Designing a minibinder for dual specificity protein phosphatase 2

A protein surface that mixes oily side chains with charged and polar ones poses a chemical problem: a binder must shield the former from water while leaving the latter solvated or suitably paired. Here that surface lies on the tyrosine-protein phosphatase domain of human dual specificity protein phosphatase 2, and the binder is a 73-residue miniprotein that meets it with two helices. Every structure and binding outcome below is computed rather than measured.

Target sequence: GPVEILPYLFLGSCSHSSDLQGLQACGITAVLNVSASCPNHFEGLFRYKSIPVEDNQMVEISAWFQEAIGFIDWVKNSGGRVLVHCQAGISRSATICLAYLMQSRRVRLDEAFDFVKQRRGVISPNFSFMGQLLQFETQVLC

Starting binder: MSRRERRLAIIAYRIDVLIRYAIRTLRDHEELLEDAEGDEEVRRQIRRRIEENERKMRERISRLLEEYRRLAA

Each round makes one or more swaps in the running best, which is initially the starting binder.

Round 1. What follows from swapping R to I at position 60, in helix 2?

Prediction: The modelled interface improves greatly, and this design becomes the running best. The arginine lies against target G131, whereas isoleucine only grazes target F127 and S128. With so little new contact, the benefit may come from removing a bulky charge near a nonpolar surface.

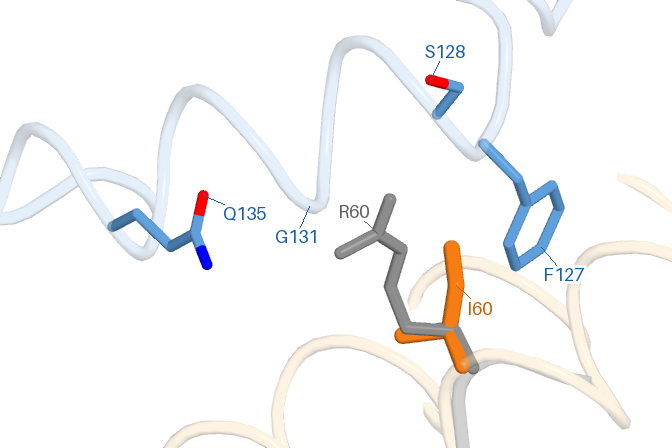
R to I at position 60, with the old side chain gray, the new one orange and target F127, S128, G131 and Q135 blue. Each close-up shows one of several predicted models, with close polar atoms joined by dashes; the description keeps to bonds found in a majority of the models.

Round 2. How does M to H at position 57, in helix 2, fare?

Prediction: Computed binding goes down, so methionine stays. Both side chains touch target F127, but binder N53 loses its hydrogen bond to target Q57. Flexible, nonpolar methionine probably fits the phenyl ring better than a polar imidazole does.

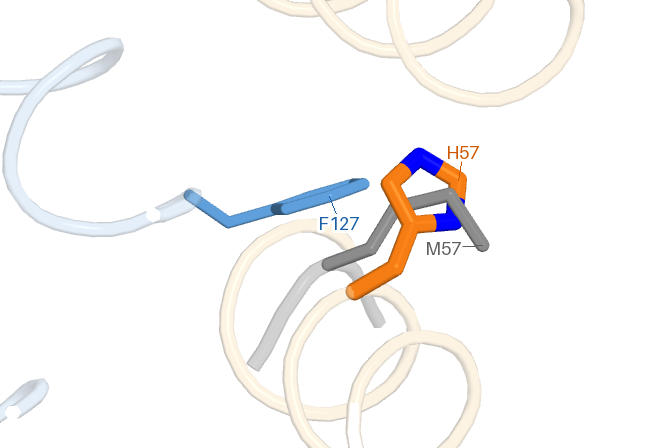
M to H at position 57, beside target F127.

Round 3. What if N to D at position 53, also in helix 2, accompanies M to H at position 57?

Prediction: The modelled interaction gets weaker, and neither swap is kept. Aspartate preserves asparagine's contacts with target Q57 and F127 and adds one with N126, while histidine still meets F127. Since histidine is unfavorable alone, the aspartate's own effect is unclear.

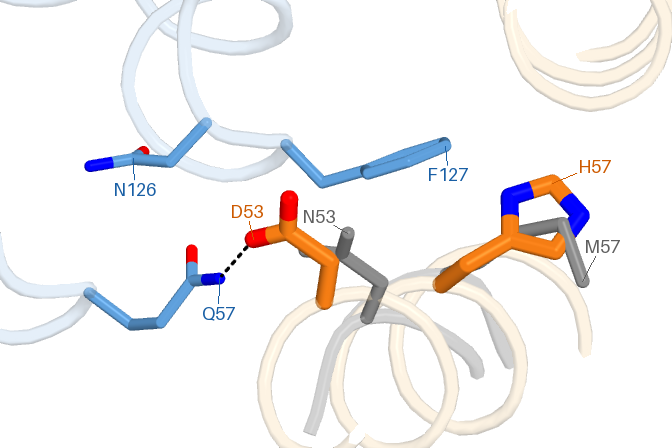
N to D at position 53 and M to H at position 57, with target Q57, N126 and F127.

Round 4. What does R to V at position 24, in helix 1, do?

Prediction: Computed binding holds about level, and the running best stands. Arginine rests on target F113 and forms a salt bridge with D114; valine merely brushes target K117. Either those contacts matter little, or gains elsewhere offset them, such as a salt bridge from binder R49 to target D55.

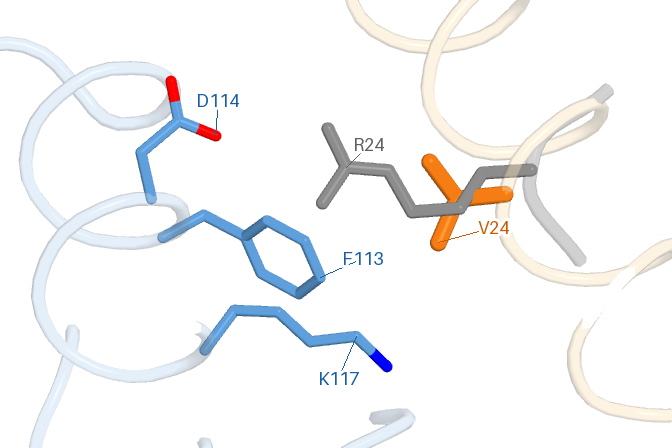
R to V at position 24, with target F113, D114 and K117.

Round 5. What comes of T to S at position 25, in helix 1, together with R to Q at position 43, in helix 2?

Prediction: The modelled interaction gets much stronger, and both swaps are carried forward. Serine, a methyl group smaller than threonine, still touches target F127. Position 43 makes no lasting target contact in either form. Meanwhile, binder R49 gains a salt bridge to target D55 and a hydrogen bond to the backbone of target S124. The helices may settle differently, but neither swap can be credited alone.

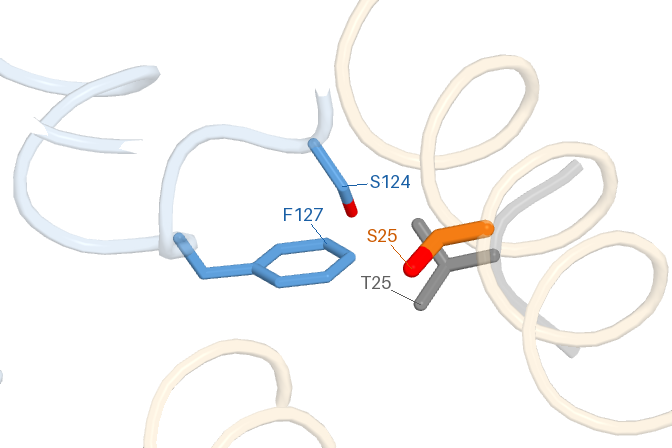
T to S at position 25, with target S124 and F127.

Round 6. How does the design respond to E to H at position 52, in helix 2?

Prediction: The modelled interface deteriorates sharply, so glutamate remains. Either residue only skims target Q57, but binder R49 loses its links to target D55 and S124. The glutamate may help position that arginine, one helical turn away.

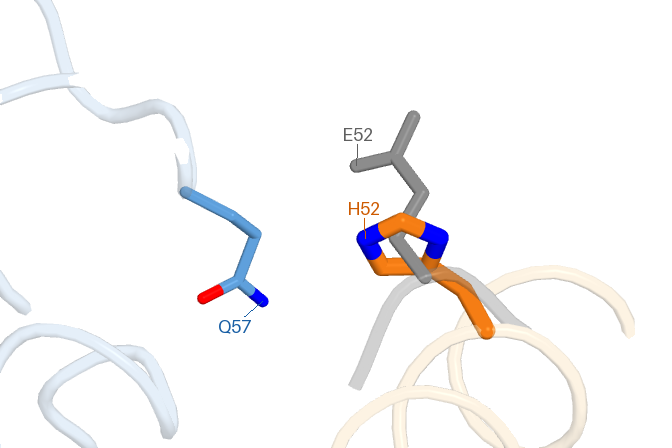
E to H at position 52, near target Q57.

Round 7. What happens with I to E at position 60?

Prediction: Computed binding goes far down, and isoleucine is retained. Glutamate leans on target F127, which isoleucine only grazes, while binder A22 and S25 lose contact with that ring. A carboxylate is probably costly to desolvate here. Both charged residues tried at this position trail isoleucine.

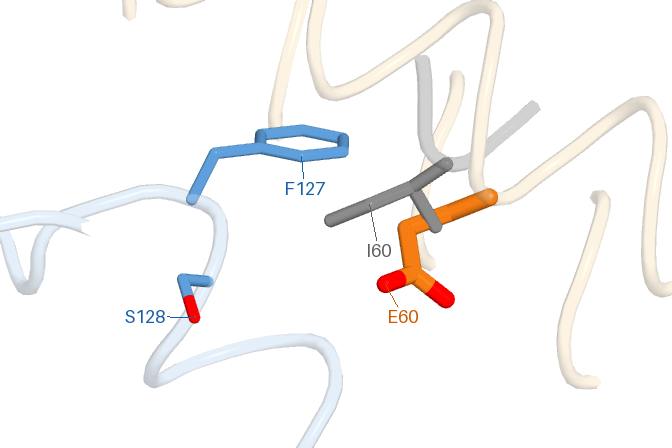
I to E at position 60, with target F127 and S128.

Round 8. What is the effect of K to A at position 56, in helix 2?

Prediction: The modelled interaction is essentially unchanged, and lysine stays. Lysine spans target Q57, F127 and S128, while alanine reaches only Q57. The long side chain seems dispensable, perhaps because binder I60 now makes fuller contact with target F127.

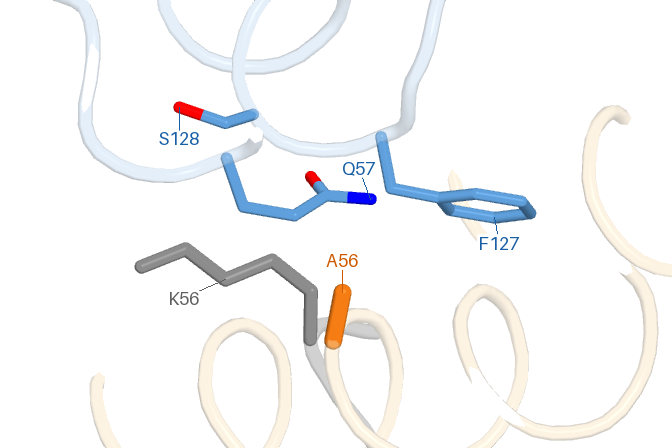
K to A at position 56, with target Q57, F127 and S128.

Round 9. What about R to M at position 24?

Prediction: Computed binding stays about the same, so the swap is not adopted. Methionine keeps the contact with target F113 but cannot form the salt bridge to D114. As with valine, this suggests that the bridge contributes little overall.

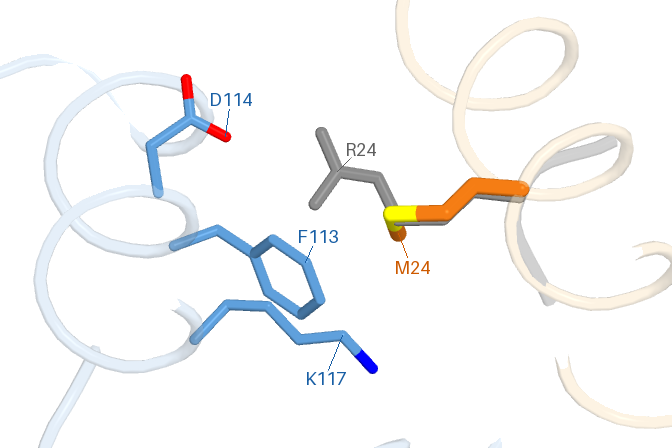
R to M at position 24, with target F113, D114 and K117.

Round 10. How do Y to I at position 21 and R to D at position 24, both in helix 1, act together?

Prediction: The modelled interface deteriorates greatly, and both are dropped. Tyrosine touches target F113, F127 and M130 and hydrogen-bonds to S124 and the P125 backbone. Isoleucine retains only F113 and M130. Aspartate trades arginine's contacts for a salt bridge with target K117. Losing the ring and hydroxyl is a plausible cause, though placing an acid near target D114 may also hurt.

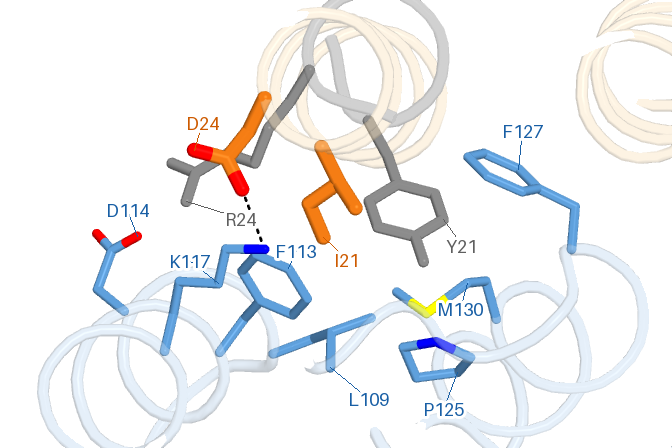
Y to I at position 21 and R to D at position 24, with target F113, D114, K117, P125, F127 and M130.

Round 11. What results from L to V at position 18 plus S to V at position 25, both in helix 1?

Prediction: The modelled interaction gets much weaker, leaving the running best in place. V18 scarcely reaches target L134, which leucine contacts well. V25 still meets target F127, but binder Y21 loses its hydrogen bond to the target P125 backbone. Short reach at 18 or crowding at 25 could be responsible.

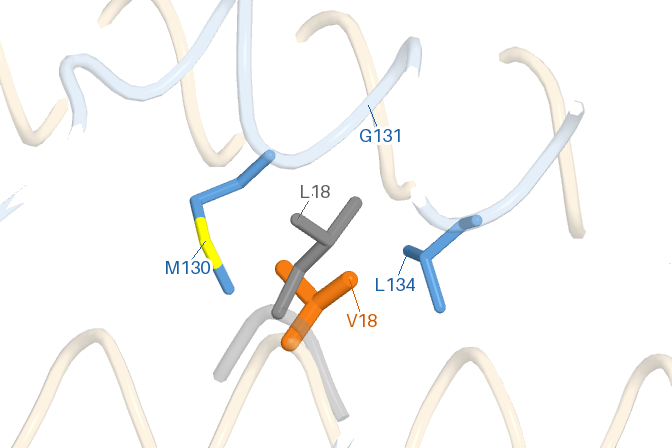
L to V at position 18, with target M130, G131 and L134.

Round 12. What if N to D at position 53 is paired with M to Y at position 57?

Prediction: Computed binding goes down, and the pair is set aside. Both positions still touch target F127, and aspartate keeps the hydrogen bond to target Q57. Binder R49 loses its salt bridge to target D55 but gains hydrogen bonds, so the contacts offer no clear explanation.

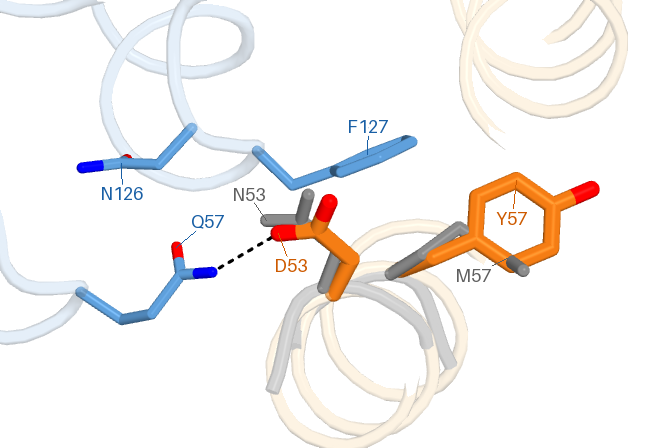
N to D at position 53 and M to Y at position 57, with target Q57, N126 and F127.

Round 13. How does M to V at position 57 compare with the running best?

Prediction: The modelled interface deteriorates, so methionine is kept. Valine also touches target F127, but binder S25 loses that ring and binder R49 loses its links to target D55 and S124. Nonpolar character alone appears insufficient; methionine's length and flexibility may matter too.

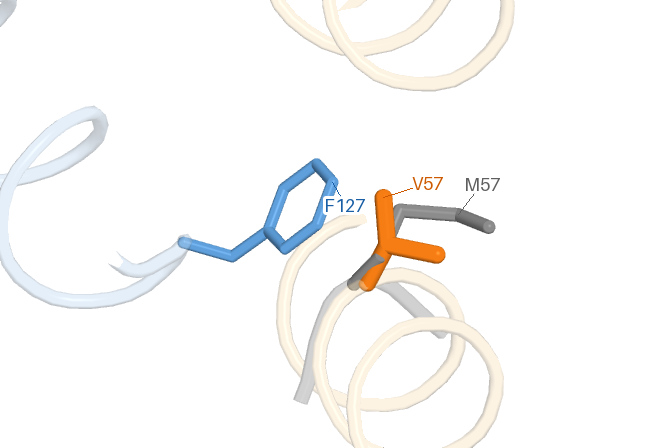
M to V at position 57, beside target F127.

Round 14. What do L to F at position 18 and R to N at position 20 do in helix 1?

Prediction: Computed binding goes down steeply, and neither swap survives. Phenylalanine keeps leucine's contact with target L134 and adds F127, while asparagine gives up arginine's salt bridge to target D110 with no steady replacement. The lost charge pair, the bulkier ring or both may account for the drop.

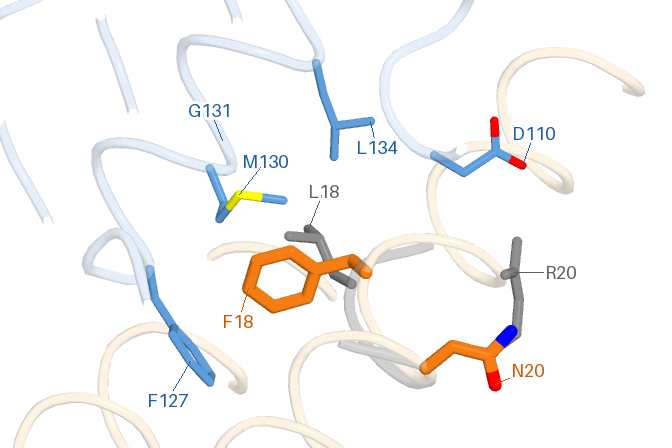
L to F at position 18 and R to N at position 20, with target D110, F127, M130, G131 and L134.

Round 15. What follows from R to Q at position 14, in helix 1?

Prediction: The modelled interaction gets stronger, making this the running best. Glutamine keeps arginine's contact with target L134 and hydrogen bond to T138, giving up only Q135. Binder N53 also gains a hydrogen bond to the target F127 backbone. A neutral amide may do the same job at less cost beside a nonpolar leucine.

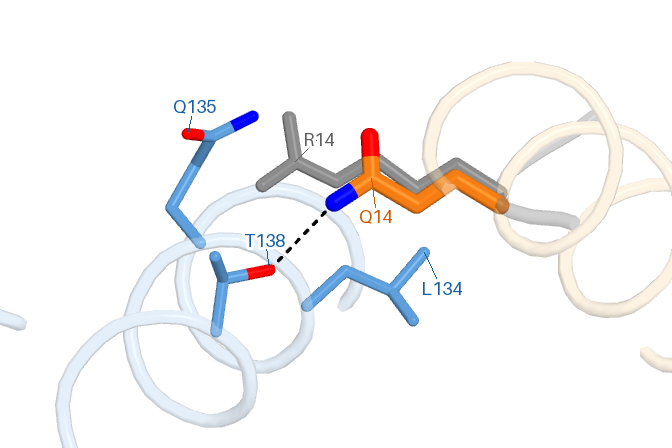
R to Q at position 14, with target L134, Q135 and T138.

The overall best design carries Q14, S25, Q43 and I60. Its modelled interface is greatly improved over the start and is predicted with confidence.

Final binder: MSRRERRLAIIAYQIDVLIRYAIRSLRDHEELLEDAEGDEEVQRQIRRRIEENERKMREIISRLLEEYRRLAA

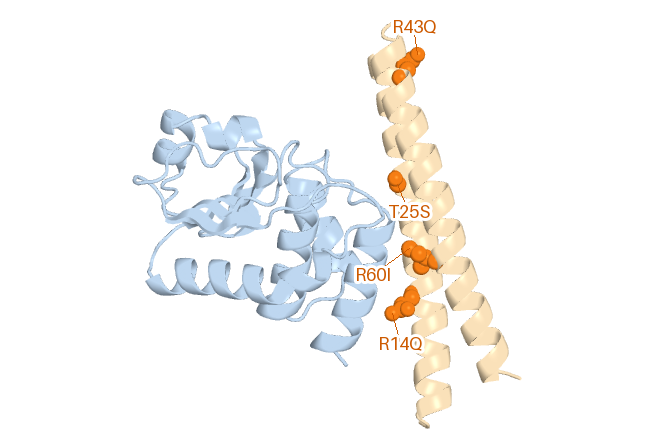
The final complex, with the target pale blue, the binder pale orange and side chains that differ from the start as orange spheres.

The predictions favor a binder that covers target F113, F127, M130 and L134 with well-fitted, mostly uncharged side chains. Binder Y21 supplies a central aromatic ring and a hydrogen bond, while nonpolar V17 and L18 and neutral Q14 cover target L134. Around target F127, the favored binder has small A22 and S25, hydrogen-bonding N53, flexible M57 and nonpolar I60.

Salt bridges surround this patch: binder R20, D28 and R49 pair with target D110, K117 and D55, respectively, though none is tested by a lone swap. Binder E52 appears worth keeping despite its slight contact, whereas position 24 tolerates valine or methionine and position 56 tolerates alanine.

The predictions disfavor a charge at binder position 60, histidine at 52, and histidine or valine at 57. On the less certain evidence of paired swaps, they also argue against replacing binder L18, R20 or Y21, or introducing V25, D53 or Y57.